# Fitting a nanobody to the strands and loops of a head decoration protein

How do you grip a surface where greasy side chains sit beside charged ones? This site on a head decoration protein from Gammaproteobacteria mixed leucine, valine and tryptophan with carboxylates and exposed backbone. Covering nonpolar groups generally pays, but burying a polar group without a partner costs energy.

The target sequence: MPVMTEPVHAGEFIVSEGNNSISRELVELAADLTLLPGTILGKNTSTDVYGPLDPAADTGLQMAAGVLWDHVTTDATGGEGVIIARLAEVDQELLVWPEGITDEQKTTAVSELTSLDIILRTGEQG

The starting binder, a nanobody: DVQLQASGGGSVQAGGSLRLSCVASQNILSIIFMGWYRQVPGSQRERVALIFEDQKRYAGSVEGRFTISRDNAKNSIYLQMNNLKPEDSAVYYCRAYRGRNYWGQGTQVTVSS

Structure prediction before any mutation:
Amino acid sequence: MPVMTEPVHAGEFIVSEGNNSISRELVELAADLTLLPGTILGKNTSTDVYGPLDPAADTGLQMAAGVLWDHVTTDATGGEGVIIARLAEVDQELLVWPEGITDEQKTTAVSELTSLDIILRTGEQG
Amino acid sequence: DVQLQASGGGSVQAGGSLRLSCVASQNILSIIFMGWYRQVPGSQRERVALIFEDQKRYAGSVEGRFTISRDNAKNSIYLQMNNLKPEDSAVYYCRAYRGRNYWGQGTQVTVSS
């Protein structure tokens, strides 16, 4: 039997959270995505559709608005996903950042998550 | 490995009601969210309603007329469809998301004027 590839598990990045109805939201996601658990998301403020954080955007996607809970694939019409929207502690080492994000942009996104009461934690000190 | 069985379709006059049921083979509490979709031949499948814990979402065309609900003891979700219109005629599909999408067999709803 060939070795099975294990996927990243839903919510693996979560250290703690409020109950499911408080911290988690079912949201609309943009078209043509394949995203992993822990992906940092922004929200288009005109449509309220979520997508990967895009620091170069001016639609609202440049502002961190949540963290994707589970693997999601969307087709050309978009789809739905569950996010951590508030009131959680997350393992910063398990978060998925957009390619090419700078340290300054990451610091800004962390501040935005903190304002939602999504707190990034380190696993431990060396 | 989630199997879904949808039922409750049929023919009704405009203004009538139907209740769709979808039974899941797995404990419904292990399913992340569920919903109802519908499709007319030759068109893309359209979202009708979703349920996630205590959160419910509806397509604008059915809001106020349709109600999604869940019965955990029966491993089921339902779609109560009131004030049906001819444009609601379609094959209705149940969806479950548990790391991937699972779809049931469709159930036909036909609304005549």

All structures were modelled, and every binding outcome is a prediction from the modelled interface, not a measurement. Numbering runs sequentially along each chain rather than following an antibody scheme.

At the start, the binder's Phe33, Leu50 and Phe52 gathered around target Leu26, while its Tyr37, Arg47 and Arg95 made polar contacts with target Glu80. Each mutant was compared with the parent sequence, the best design up to that point.

## 1. Y97Q and G99P

When Y97Q and G99P were applied, predicted binding went down. In the binder's CDR3 loop, Tyr97 had hydrogen-bonded to the backbone of target His71, and Gly99 had grazed target Asp70. The mutant had no reliable pose. Proline restricts the backbone and lacks an amide hydrogen, which may have unsettled the loop.

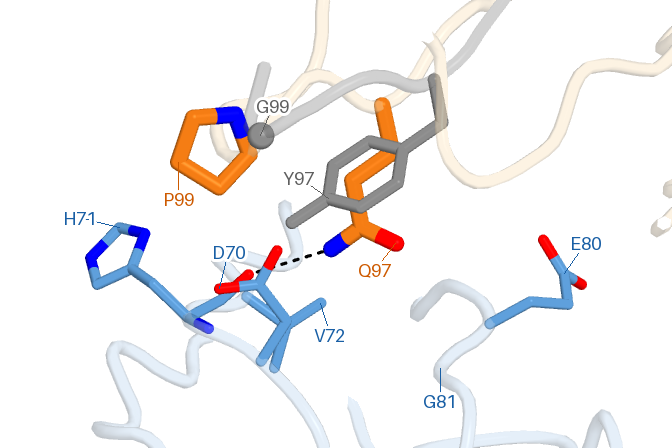
Y97Q and G99P near target Asp70, His71 and Val72, with old side chains gray, new ones orange and target residues blue. In every panel, a dashed line is a polar contact in that particular model; the discussion ignores those that don't recur across predictions.

## 2. L50F, D54H and Y97R

After L50F, D54H and Y97R, the binder showed a loss in predicted affinity. In CDR2, Leu50 had rested against target Leu26 and Glu80, while Asp54 had no lasting contact. A bulkier residue at 50 or a long cation replacing Tyr97 could have been disruptive, but the pose was too uncertain to tell.

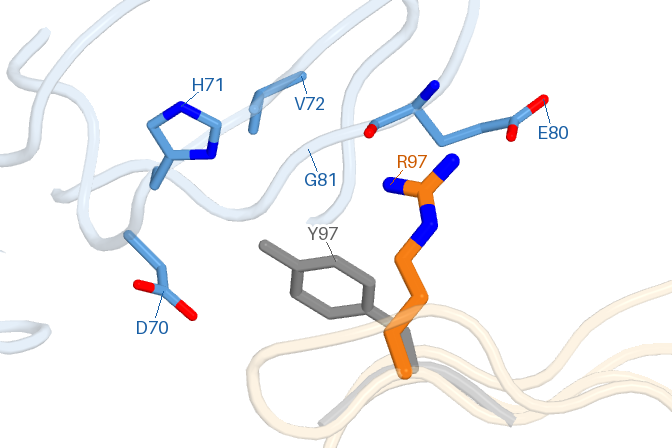
Y97R near target Asp70, His71 and Val72, with the mutant laid onto the parent's pose.

## 3. Q55L and R57P

The Q55L and R57P mutant gave a predicted affinity loss. Binder Gln55 had hydrogen-bonded to the backbone of target Arg24 and Leu26, something leucine's side chain cannot do. Arg57 had only brushed target Leu26 and Val27. No dependable pose emerged, so lost bonds and proline's rigidity both remained suspects.

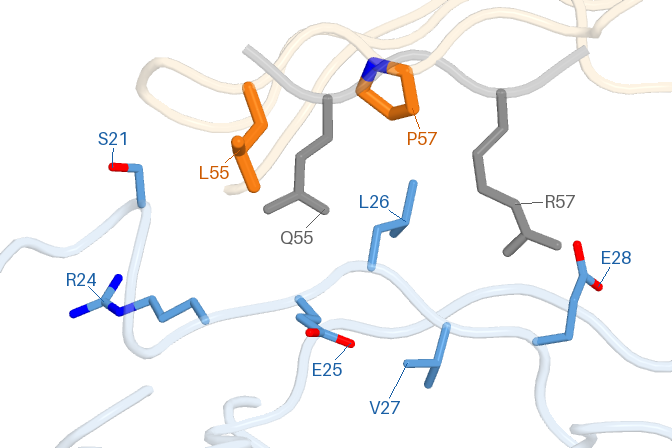
Q55L and R57P beside the target stretch from Arg24 to Glu28.

## 4. F33S and G99S

With F33S and G99S in place, binding was predicted to fall. Phe33, in the binder's CDR1, had spanned target Leu26, Glu80 and Val82, and little serine could hardly cover the same surface. That seems a likelier cause than the change at peripheral Gly99, although the mutant could not be placed confidently.

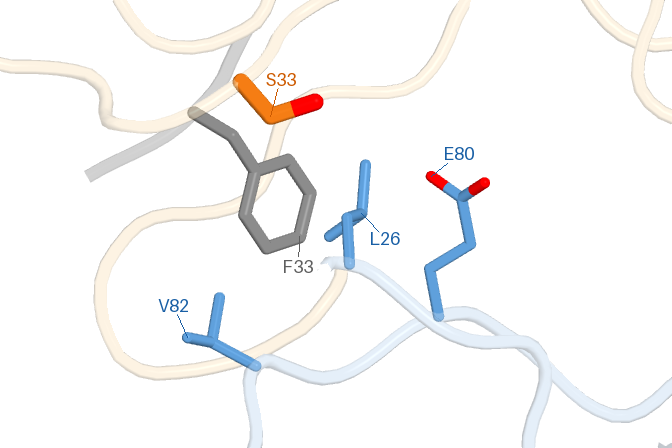
F33S facing target Leu26, Glu80 and Val82.

## 5. Q55E and Y97F

After Q55E and Y97F, modelled affinity was lower than the parent's, and the pose was uncertain. Both mutations roughly preserve shape while removing a hydrogen-bond donor. Binder Gln55 and Tyr97 had each bonded to target backbone, so their polar tips may have mattered. Glutamate might also have been repelled by target Glu25.

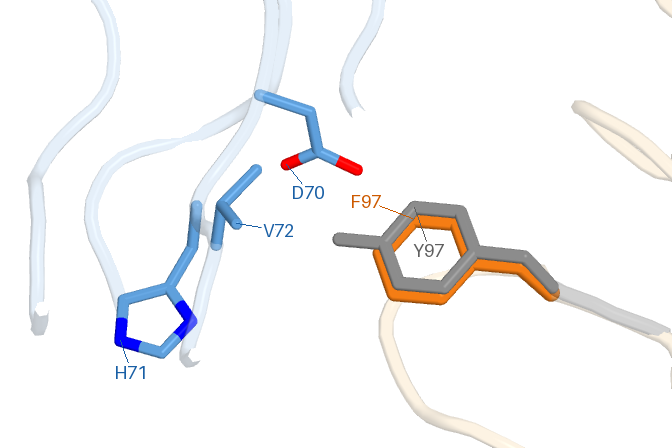
Y97F near target Asp70, His71 and Val72, with the mutant superimposed on the parent's pose.

## 6. L50F, F52T and R57Y

Combining L50F, F52T and R57Y produced a predicted loss. Binder Phe52 had lain across target Arg24, Leu26 and Val82, and threonine offered much less surface. Meanwhile, rings arrived at positions 50 and 57, both near target Leu26. Without a trustworthy pose, poorer packing was only a guess.

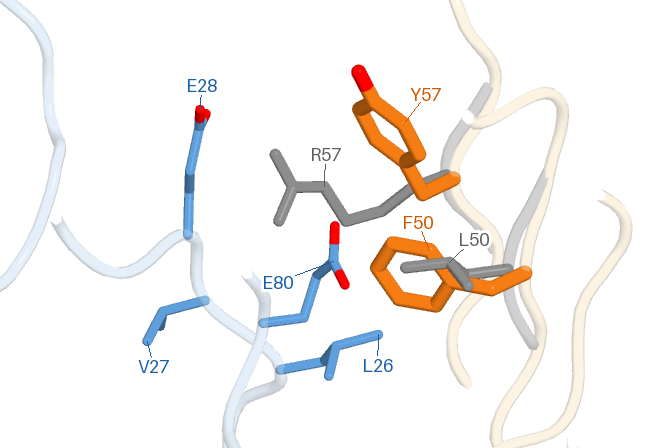
R57Y and L50F near target Leu26, Glu28 and Glu80, with the mutant overlaid on the parent's pose.

## 7. I32S and Y97H

When I32S and Y97H were applied, predicted binding went up. In CDR1, Ser32 kept isoleucine's contact with target Trp69 and added a hydrogen bond to target Asp70. Binder His97 preserved the bond to the target's His71 backbone and also packed against its Val72. Binder Gly99 gained a backbone hydrogen bond to Asp70.

Small polar groups seemed to suit this acidic loop, though neither mutation could claim the credit alone. Both entered the parent sequence.

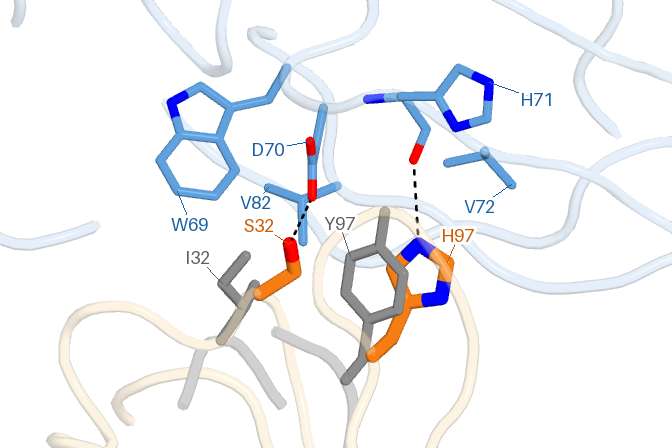
Y97H and I32S beside target Trp69, Asp70, His71 and Val72.

## 8. F52L and R57K

After F52L and R57K, the binder showed a gain in predicted affinity. Leu52 retained the ring's contacts with target Arg24, Leu26 and Val82 and added Glu25, so a smaller hydrophobe apparently sufficed. Binder Arg57 had by then formed a salt bridge with target Glu28, whereas Lys57 leaned on Leu26 instead. Both mutations were carried forward.

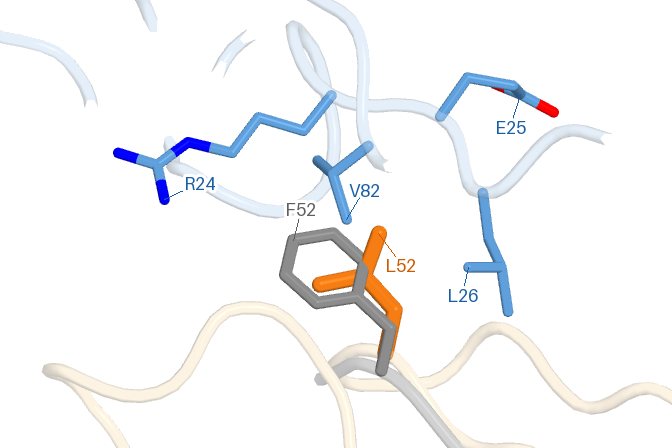
F52L against target Arg24, Glu25, Leu26 and Val82.

## 9. F33Q, L50R and E53N

The F33Q, L50R and E53N mutant gave a large predicted loss, with no convincing pose. Binder Phe33 and Leu50 had both covered target Leu26, and polar replacements probably suited that greasy surface poorly, even with target Glu80 nearby to attract arginine. The third mutation altered a CDR2 residue that had touched target Ser21.

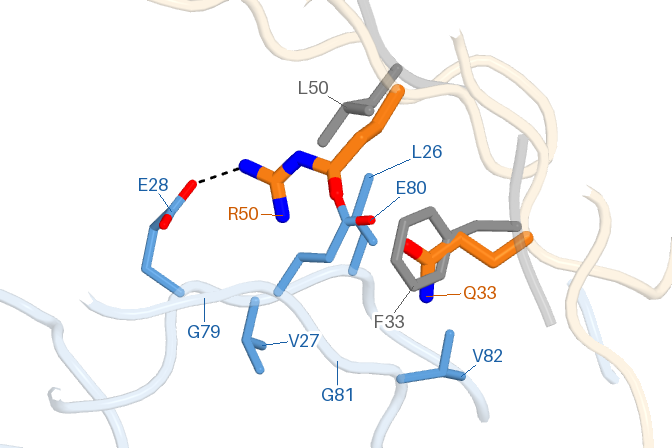
F33Q and L50R around target Leu26, Glu80 and Val82.

## 10. R95L and G99N

With R95L and G99N applied, binding was predicted to weaken. Binder Arg95, in CDR3, had formed a salt bridge with target Glu80, while Leu95 made no lasting contact. Asn99 kept glycine's backbone hydrogen bonds to target Asp70 and His71, which pointed to the missing charge pair as the likelier cause.

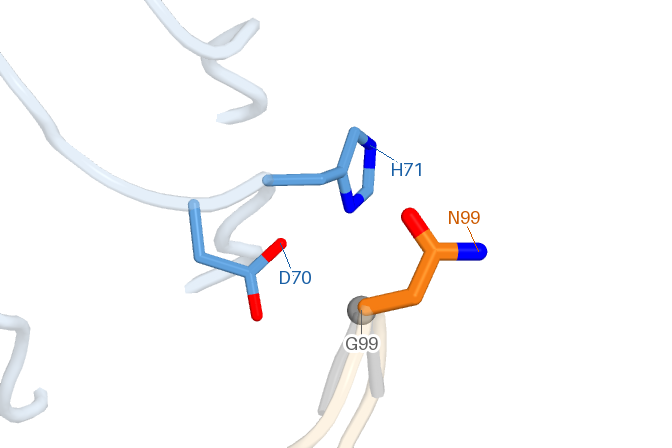
G99N beside target Asp70 and His71.

## 11. S32Y and G99Y

After S32Y and G99Y, predicted affinity fell far below the parent's. Binder Ser32 had sat against target Trp69, and Gly99 had bonded through its backbone to target Asp70 and His71. Two large rings may have crowded this close approach, but the model found no firm pose.

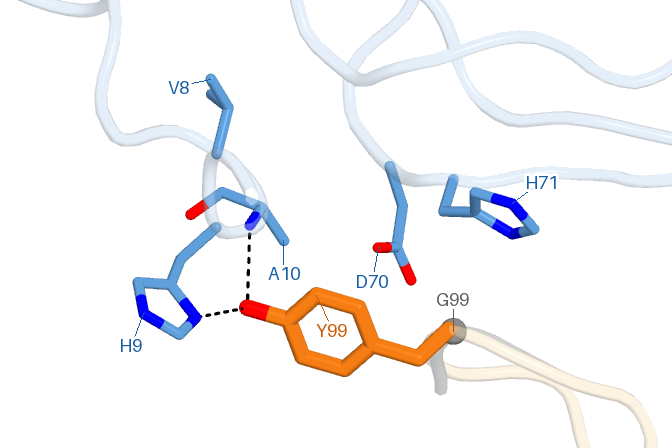
G99Y near target His9, Ala10, Asp70 and His71.

## 12. I31F, E53D and N101D

The I31F, E53D and N101D mutant gave a predicted affinity gain. Binder Glu53 had merely touched target Ser21, whereas the shorter Asp53 hydrogen-bonded to it, perhaps because its carboxylate was better placed. Positions 31 in CDR1 and 101 in CDR3 made no steady contact before or after, though indirect effects were possible. Binder Ser32 lost its packing against target Trp69. All three mutations joined the parent sequence.

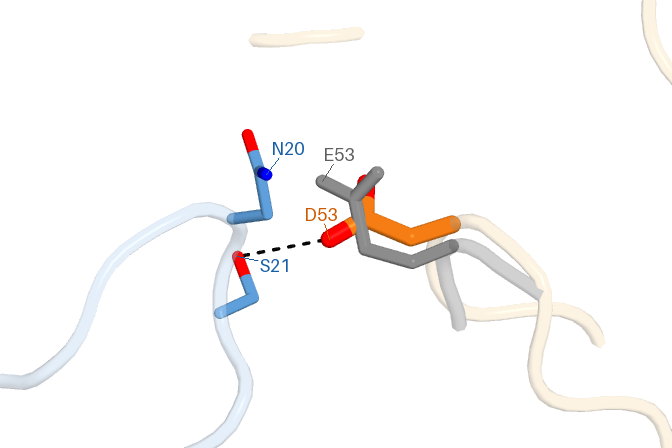
E53D beside target Asn20 and Ser21.

## 13. S32K and D53H

When S32K and D53H were applied, predicted binding dropped sharply, and the pose became unreliable. Binder Ser32 and Asp53 had hydrogen-bonded to target Asp70 and Ser21, respectively. Lysine might look a natural partner for aspartate, but both replacements were larger and may not have fitted these short-range bonds.

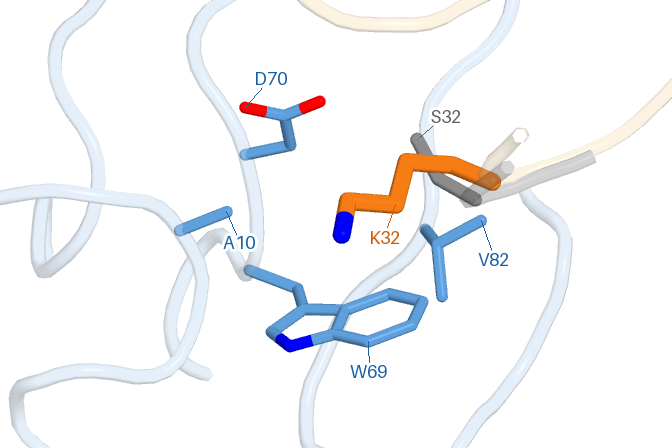
S32K near target Trp69, Asp70 and Val82.

## 14. K57R and R98S

After K57R and R98S, predicted affinity was about level with the parent's. Binder Arg57 kept lysine's packing on target Leu26, adding a bond to that residue's backbone and a salt bridge with target Glu25. Position 98 in CDR3 only skimmed target Asp70 either way. The extra contacts brought no net benefit, possibly because water competed for them, and the parent stayed.

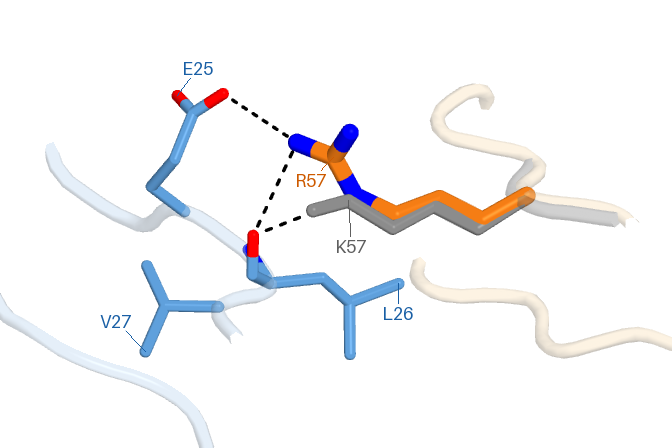
K57R beside target Glu25, Leu26 and Val27.

## 15. I51A and Q55L

The I51A and Q55L mutant gave a large predicted loss. Binder Leu55 packed against target Glu25 but gave up glutamine's hydrogen bonds to the Arg24 and Leu26 backbone, probably a poor trade. Position 51 in CDR2 scarcely reached target Leu26 before or after, although shrinking it could have loosened the nanobody itself.

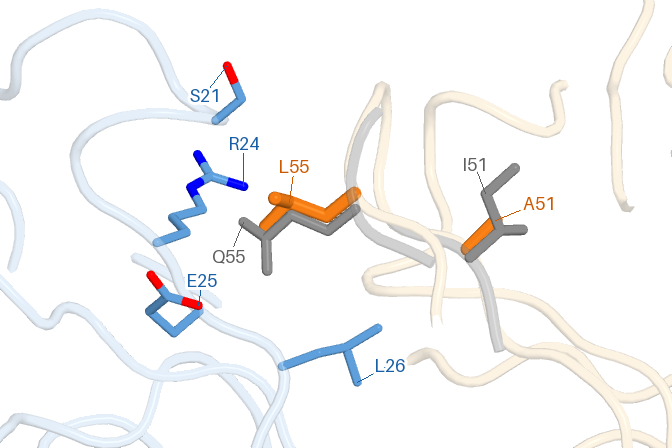
Q55L and I51A near target Arg24, Glu25 and Leu26.

## 16. S32D and F33P

With S32D and F33P in place, binding was predicted to fall steeply. Binder Asp32 exchanged serine's hydrogen bond to target Asp70 for a salt bridge with target Arg24. Pro33 still touched target Leu26 but no longer reached Glu80 or Val82. The new charge pair apparently could not make up for what was lost.

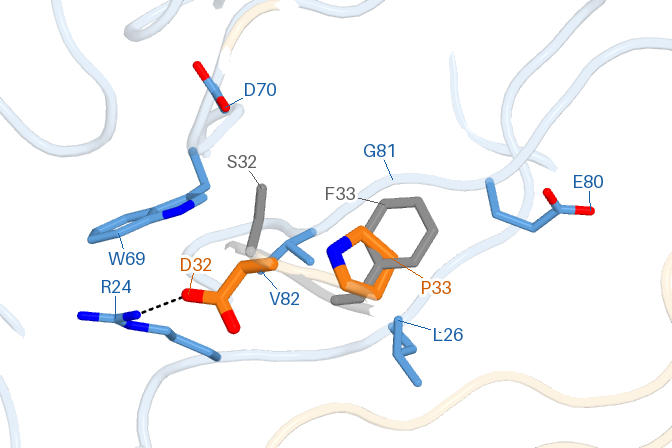
F33P and S32D among target Arg24, Leu26, Asp70, Glu80 and Val82.

## 17. F33Q and D53Y

After F33Q and D53Y, the binder showed a large loss in predicted affinity, with no credible pose. Glutamine removed the ring covering target Leu26, Glu80 and Val82, while tyrosine replaced the compact partner of target Ser21. Either could have hurt.

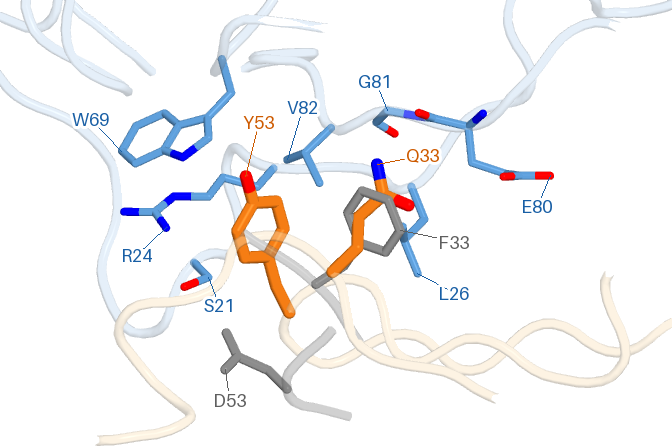
D53Y and F33Q near target Ser21, Leu26 and Val82, with the mutant laid onto the parent's pose.

## 18. I28L and R98S

The I28L and R98S mutant came out about even in predicted affinity. Binder position 28, in CDR1, had no steady target contact with either side chain, and position 98 again just grazed target Asp70. Neither seemed to contribute much, and the parent was kept.

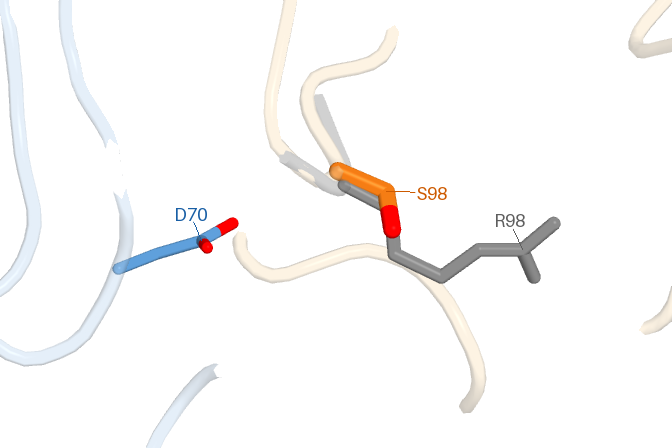
R98S near target Asp70.

## What this target wants from a binder

The best design was mutant 12, carrying I31F, I32S, F52L, E53D, R57K, Y97H and N101D. Its predicted binding was far better than the starting nanobody's, with moderate confidence in the modelled interface.

Its sequence: DVQLQASGGGSVQAGGSLRLSCVASQNILSFSFMGWYRQVPGSQRERVALILDDQKKYAGSVEGRFTISRDNAKNSIYLQMNNLKPEDSAVYYCRAHRGRDYWGQGTQVTVSS

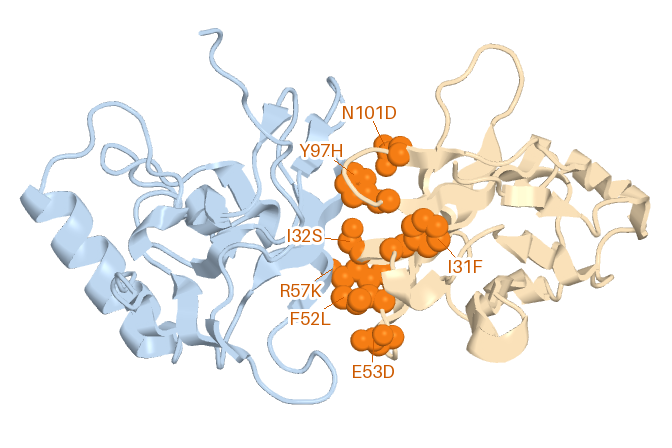
The final complex, with the target pale blue, the binder pale orange and side chains that differ from the start as orange spheres.

The predictions favored a hydrophobic center, with binder Phe33, Leu50 and Leu52 covering target Leu26, and Phe33 and Leu52 also reaching Val82. Next to it, target Glu80 took a hydrogen bond from framework Tyr37 and salt bridges from Arg47 and Arg95.

Around that center, they favored precise polar partners: binder Gln55 for the target's Arg24 and Leu26 backbone, His97 for the His71 backbone, Ser32 for Asp70 and Asp53 for Ser21. Binder Gly99 reached Asp70 and His71 through its own backbone. Position 57 appeared to accept lysine or arginine, and position 98 arginine or serine.

The predictions argued against replacing Phe33 with small or polar residues, removing the donor at 55 or the charge at 95, and putting bulky side chains at 32, 53 or 99. Because mutations always came in groups, these preferences remain inferences.